A lone acidic residue, an aspartate, sits between two phenylalanines along a helix of the acyl-coenzyme A thioesterase PaaI from Thermodesulfobacteriota. Nearby runs a strand with backbone groups free to pair with another protein. This surface was the target for a minibinder of 67 residues.

Target sequence: MAKDMFESLKEEIKKEPYANHMGIRLRDIGPGYAVMETRYSEKMTNFNGLVHGGAIFSLIDEAFSAASNSHGTVAVALNLNVTFLASPAINSLLVVEAKEQSRSRRIATYNIEVVQRDENGDRKIASCQAVVYRKDQRLEFLEEGTT

Starting binder: SITATLVIERDADGITTANLQLDADEDDLDSPKALEIANEPRRNVGEAMAEFAGDPDEVTVTRTVDN

Modelled complex:
Amino acid sequence: MAKDMFESLKEEIKKEPYANHMGIRLRDIGPGYAVMETRYSEKMTNFNGLVHGGAIFSLIDEAFSAASNSHGTVAVALNLNVTFLASPAINSLLVVEAKEQSRSRRIATYNIEVVQRDENGDRKIASCQAVVYRKDQRLEFLEEGTT
Amino acid sequence: SITATLVIERDADGITTANLQLDADEDDLDSPKALEIANEPRRNVGEAMAEFAGDPDEVTVTRTVDN
């Protein structure tokens, strides 16, 4: 069960309608850690009033959720604090990385960074600090994975 | 009760921040609704950012649910 948890998480992330429509892809996942990427397209900036900040926040939220769920239990977001540092170029590659900084029984903290990446290196787009309340309840899709 | 607040603001240096805060007692956090309420401001981020693009100093969205 525990060794198959990350494959179940990958499958659940691949099912997400928003991530599929926006081309958000999971690159890596592990204990307290997730990396996602996307091509920053016009559909992320002009769709139904969605602006750069909303699209960037959604990328942060996807990576943060994957990282906080990586231990197999429910995590409730207590706080997310996002700083928007720069606007990404249209059609650039964005990489978001969420990393757990601390974890206790009830509280875990995360740092999330969004960069624009090309052959010359990374340009910082946004950063986020987040805190979750950790419940003892297991994620429902992990329980169903035993059928 | 559970209260979720989204604040989008621009500081004196022109830096934009977005803060999502959930305020609840531990008993409320264990309730079935805690995850739903924590996620509700996420659904409003696009609209809040669009309003912020109209150049106010701050946009705030608050949701409160009794348990």

The structures here were all modeled, so every effect on binding is a prediction, not a measurement.

At the start, the binder's second strand paired with the target's strand from Leu78 to Phe84. The binder's first helix lay against the target's Tyr133, while its second helix reached the target's Phe57 and that aspartate, Asp61. A script made replacements in the binder, always starting from the best version so far, which we will call the working design.

The first design put valine in place of Asp30 and methionine in place of Ala38. Asp30, in the first helix, had hydrogen-bonded to the target's Tyr133, while Ala38, in the second, only grazed the target's Val76 and Ala77. Against the target, this form was predicted to perform worse than the starting binder, which stayed. Met38 packed on Ala77, but Val30 could not make the side-chain bond to Tyr133. Either the lost bond or the added bulk may have been responsible.

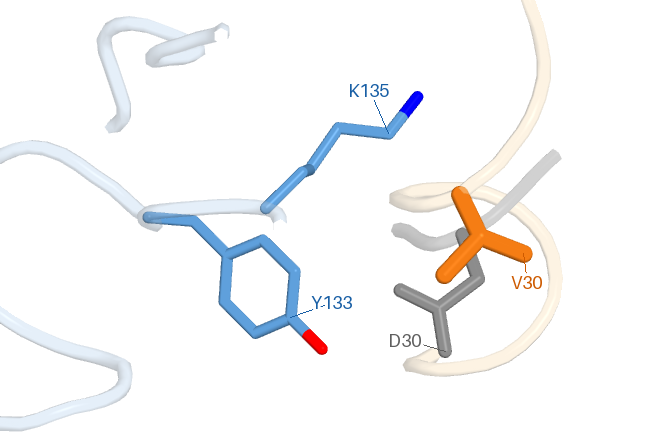
Valine in place of Asp30 near the target's Tyr133 and Lys135, with the old side chain gray, the new one orange and target residues blue. These views use one predicted model apiece and draw its polar contacts as dashes; some don't hold up in repeat predictions, and the text doesn't count them.

Next came valine in place of Ala18, a strand residue that paired through its backbone with the target's Val82. This pushed predicted binding upward, and the variant became the working design. Val18 kept the pairing and added packing on the target's Phe84. Valine suits strands, and its branched side chain probably helped by reaching a ring that alanine could not.

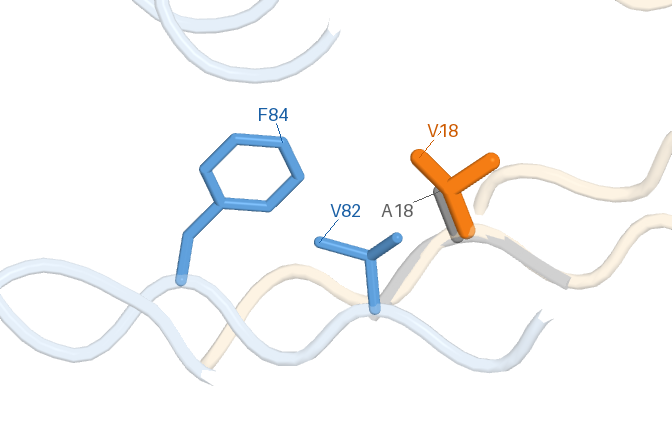
Valine in place of Ala18, beside the target's Val82 and Phe84.

Isoleucine in place of Leu20, serine in place of Ala38 and proline in place of Gly46 arrived together. Leu20 had packed from the strand onto the target's Phe57 and Leu80, whereas the two helix residues hardly met the target. The models had this variant outperforming the working design, so all three replacements were carried forward. Ile20 kept its backbone bonds and Phe57 but stopped packing on Leu80, Ser38 remained marginal, and Pro46 packed on the target's Leu50. That new nonpolar contact may have helped, though no single replacement can take the credit.

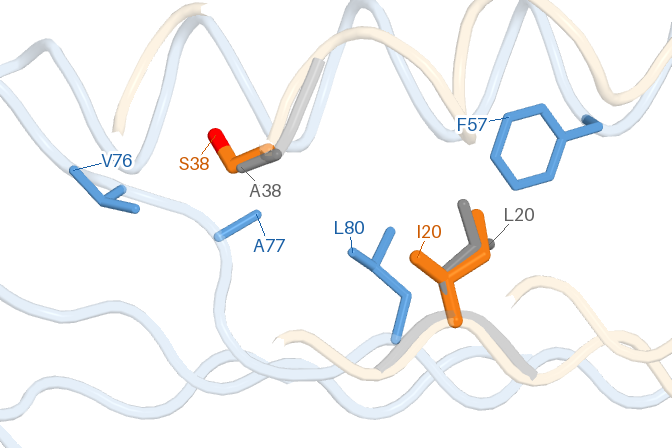
Isoleucine in place of Leu20 and serine in place of Ala38, with the target's Phe57, Val76, Ala77 and Leu80.

Alanine then went in place of Arg43, a second-helix residue with no lasting target contact. On this prediction, the replacement made binding weaker, and the arginine stayed. Ala43 made no steady contact either, so the interface offered no explanation.

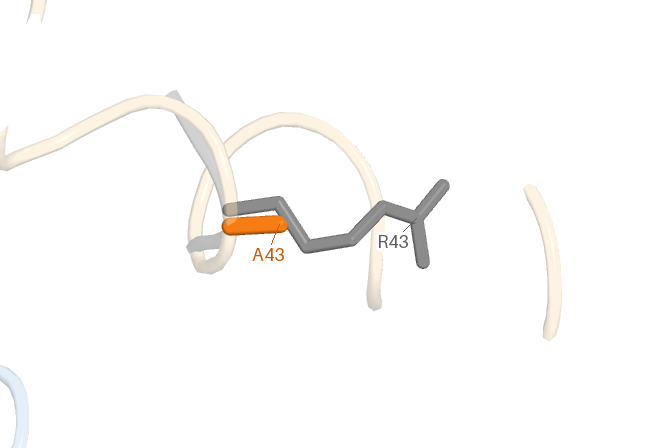
Alanine in place of Arg43, with no target residue close enough to draw.

Another design tried valine in place of Thr16, which paired with the target's Phe84 and packed on it. The replacement left predicted binding about as it was and was not adopted. Val16 made the same contacts. The two side chains have similar shapes, which suggests that threonine's hydroxyl mattered little here.

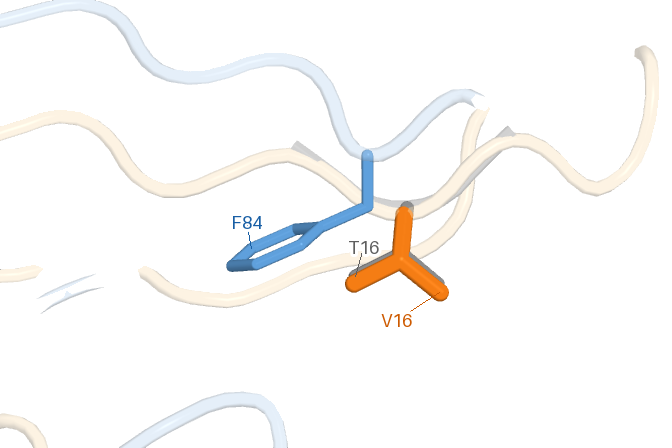
Valine in place of Thr16, next to the target's Phe84.

In the binder's third strand, alanine went in place of Val65, which had no steady contact with the target. This form was computed to perform far worse than the working design and was dropped. Ala65 also stayed off the interface, but the binder shifted: its Leu35 left the target's Val74, and its Met49 left the target's Phe84. The valine may have supported the fold that presented those residues.

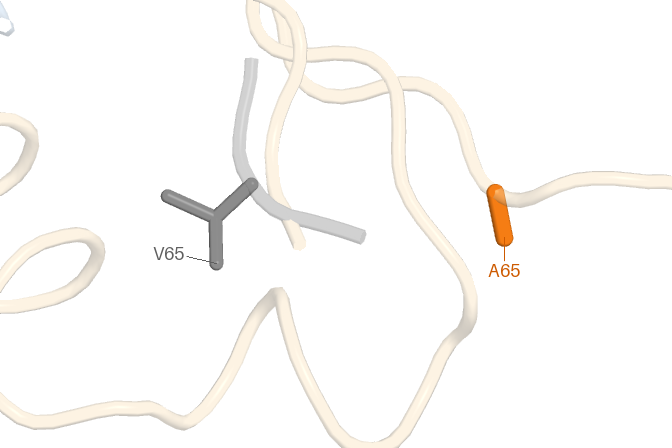
Alanine in place of Val65, with the old binder laid onto the new pose and no target residue near enough to show.

Around the first helix, one design combined methionine in place of Glu26, tyrosine in place of Asp30 and lysine in place of Ser31. Glu26 by now only brushed the target's Tyr133, Asp30 hydrogen-bonded to that residue and packed on it, and both Asp30 and Ser31 made backbone bonds to the target's Lys135. Together the replacements sent predicted binding steeply downward, and none was kept. The variant could not be placed reliably on the target, so its contacts were unknown. Removing two acids and adding a lysine beside a lysine- and arginine-bearing stretch of the target may have been unfavorable.

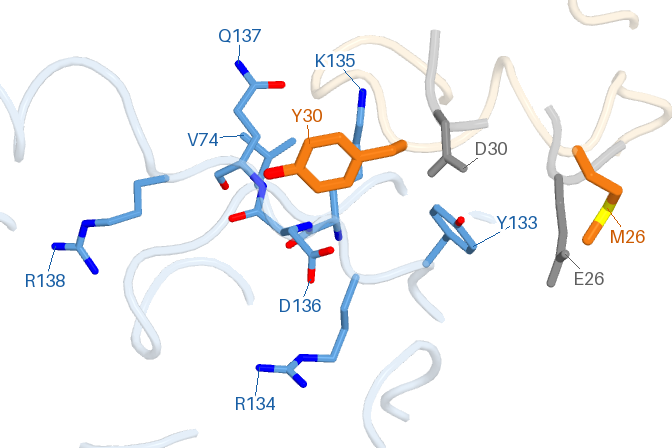
Tyrosine in place of Asp30 and methionine in place of Glu26, laid onto the earlier pose near the target's Tyr133, Arg134, Lys135 and Arg138.

Serine in place of Asn44 changed a second-helix position that had no regular contact with the target. The result was expected to match the working design as a binder, and the asparagine stayed. Ser44 was equally uninvolved, as might be expected when one small polar residue replaces another away from the interface.

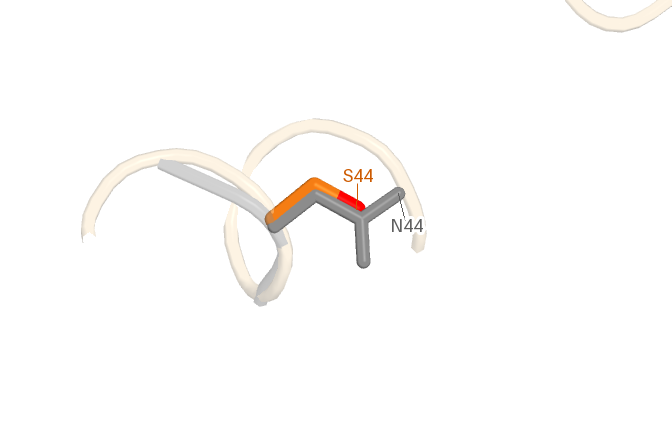
Serine in place of Asn44, with no target residue within drawing distance.

In the same helix, alanine went in place of Leu35, which packed on the target's Val74. On this prediction, binding was essentially no different, and the working design stood. Ala35 only skimmed the target's Val74 and Val76, so the leucine's packing apparently contributed little.

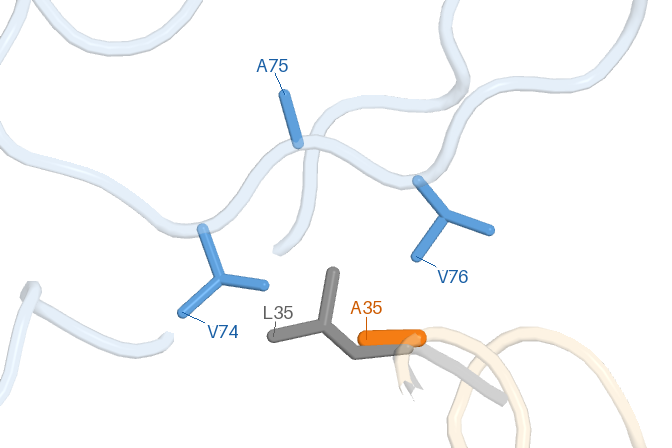
Alanine in place of Leu35, near the target's Val74, Ala75 and Val76.

Back on the pairing strand came glycine in place of Ile20, which packed on the target's Phe57 and made backbone bonds to its Asn79 and Leu80. The replacement greatly weakened modeled binding and was discarded. The backbone bonds survived, but the side-chain packing vanished. The binder's Val18 now reached Phe57, while its Gln21 lost a bond to Asn79 and its Arg42 lost the target's Phe64 and Ser65. Glycine probably left a cavity and loosened the strand, unsettling its neighbors.

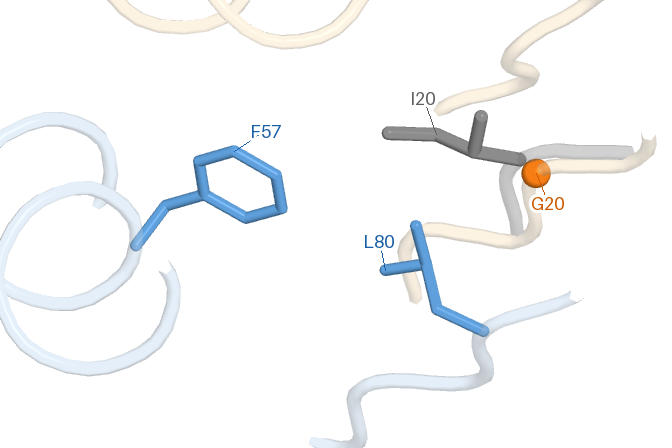
Glycine in place of Ile20, with the target's Phe57 and Leu80.

Farther along that strand, glutamine went in place of Leu22, which both paired with and packed on the target's Leu78. This form was predicted to perform far worse than the working design, so the leucine remained. Gln22 kept both interactions and even added a hydrogen bond to the backbone of the target's Ala77. Presumably that bond did not repay the cost of taking a polar amide out of water and into nonpolar surroundings.

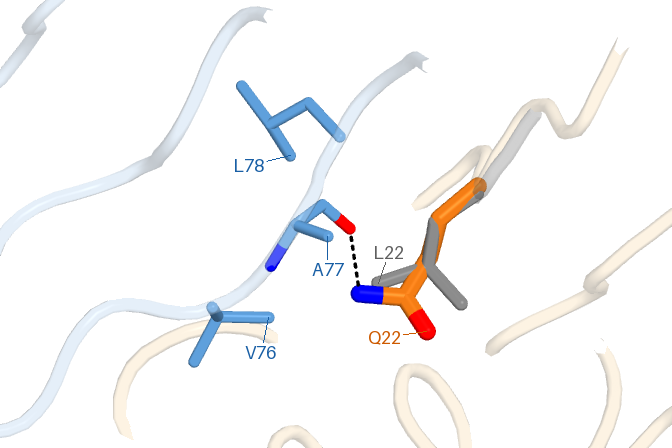
Glutamine in place of Leu22, beside the target's Val76, Ala77 and Leu78.

Valine in place of Thr16 returned, now with alanine in place of Val18. Both outgoing residues paired with the target's strand and packed on its Phe84. The combination pushed predicted binding downward and was set aside. Val16 preserved the threonine's contacts, but Ala18 no longer reached Phe84. Since Val16 alone had been neutral, the smaller side chain at position 18 was the likely cause.

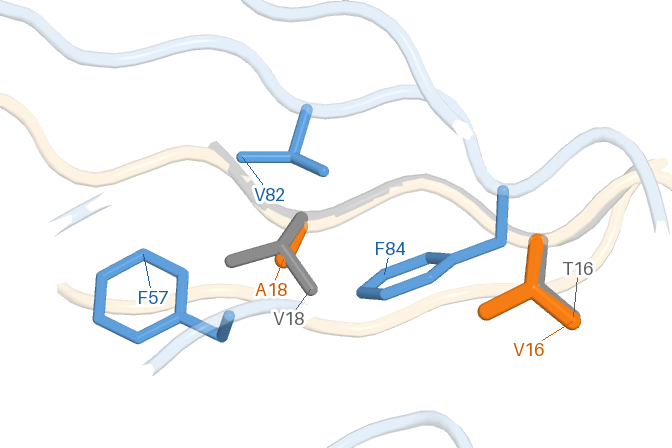
Alanine in place of Val18 and valine in place of Thr16, with the target's Phe57, Val82 and Phe84.

Alanine in place of Val18 was also tried with alanine in place of Pro41. Val18 packed on the target's Phe84, while Pro41 sat in the second helix without a steady target contact. This pair was computed to outperform the working design and took over from it. Neither alanine packed on the target, but the binder's Ser38 gained a bond to the backbone of the target's Ala77, and its Arg42 gained packing on the target's Leu80. Some contacts faded, including that of the binder's Ile20 with the target's Phe57. Given alanine's earlier showing at position 18, removing a helix-straining proline was the likelier benefit, although Ala41 was never tested alone.

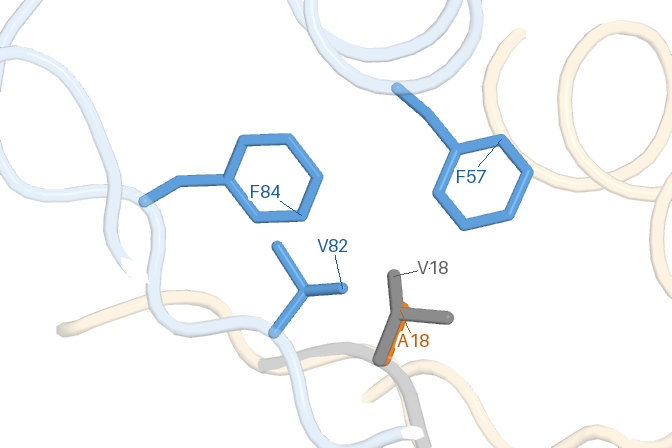
Alanine in place of Val18, near the target's Phe57, Val82 and Phe84.

The second helix then received isoleucine in place of Arg42, arginine in place of Met49 and serine in place of Ala50. Arg42 had formed a salt bridge with the target's Asp61, hydrogen-bonded to its Ser65 and packed on its Phe57, Phe64 and Leu80. Met49 had covered the target's Gly53, Gly54 and Phe84, while Ala50 scarcely reached the target. On this prediction, the trio made binding much weaker, and it was rejected. Ile42 retained some packing but lost the salt bridge, the hydrogen bond and Phe64. Arg49 lost Gly54 and brought charge to a nonpolar patch, and Ser50 had no steady contact. Leaving Asp61 without its partner was a plausible cost, though the effects could not be separated.

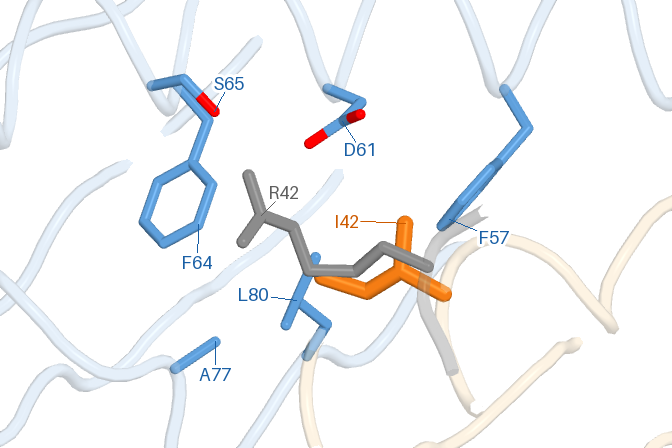
Isoleucine in place of Arg42, among the target's Phe57, Asp61, Phe64, Ser65 and Leu80.

Methionine in place of Leu29 was paired with isoleucine in place of Val45. Leu29 packed from the first helix onto the target's Leu78 and Tyr133, and Val45 from the second onto its Phe57. The replacements weakened predicted binding and were not kept. All that packing persisted, and Met29 even added the target's Val76, so the contacts did not account for the decline.

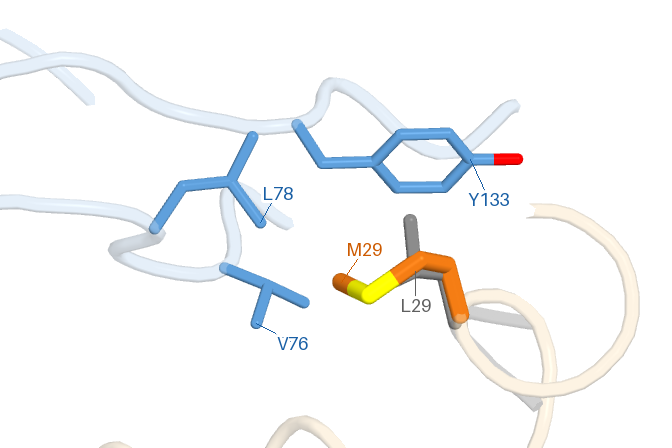
Methionine in place of Leu29, with the target's Val76, Leu78 and Tyr133.

Another design brought histidine in place of Asn19, valine in place of Leu29 and lysine in place of Asp30. Asn19 lay lightly against the target's strand, Leu29 packed on the target's Leu78 and Tyr133, and Asp30 hydrogen-bonded to Tyr133. This form was predicted to perform on a par with the working design, which stayed. His19 packed on and hydrogen-bonded to the target's Asn81, Val29 traded Leu78 for the target's Val76, and Lys30 packed on Tyr133 without the hydrogen bond. Gains and losses may have canceled, but neither that bond nor the acid at position 30 appeared indispensable.

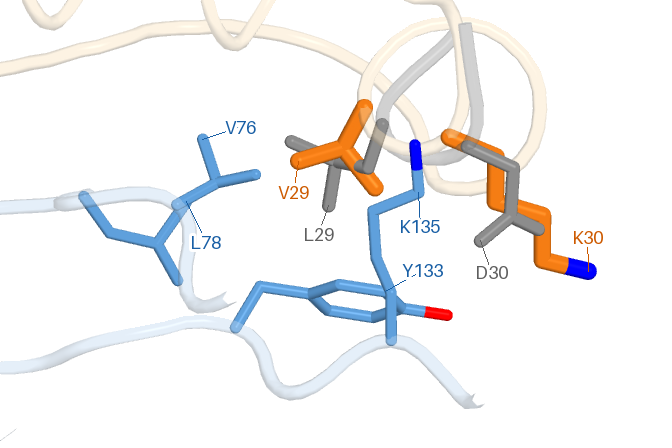
Valine in place of Leu29 and lysine in place of Asp30, near the target's Val76, Leu78, Tyr133 and Lys135.

The best design overall carried Ile20, Ser38, Ala41 and Pro46, with position 18 back at its original alanine. It was predicted to bind far better than the starting binder, and its interface was modeled with confidence.

Final binder: SITATLVIERDADGITTANIQLDADEDDLDSPKALEISNEARRNVPEAMAEFAGDPDEVTVTRTVDN

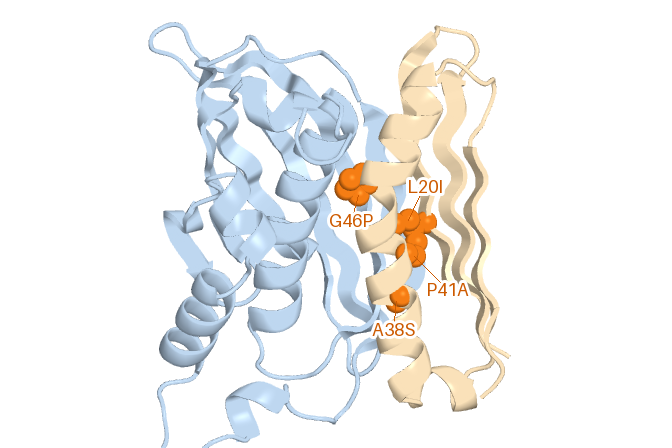
The whole final complex, with the target pale blue, the binder pale orange and side chains that differ from the start as orange spheres.

The predictions favored a binder whose strand paired with the target's Leu78, Leu80, Val82 and Phe84 through binder positions 22, 20, 18 and 16. Position 22 wanted a nonpolar side chain such as leucine, and position 20 a substantial one such as isoleucine. Valine at 18 helped by comparison with alanine, though the best design did without it, and 16 accepted threonine or valine. On the second helix, the best design used arginine at 42 against the target's Asp61, nonpolar residues at 45, 46 and 49, and a small serine at 38 beside the target's Ala77. Leucine at 29 and aspartate at 30 served the target's Tyr133, with some room for alternatives.

The models argued against glycine at binder position 20, a polar amide at 22, and combined changes that removed Arg42 or made the first helix's end much more positive. They also disfavored trimming the binder's Arg43 or Val65 to alanine, even though neither had a steady contact with the target.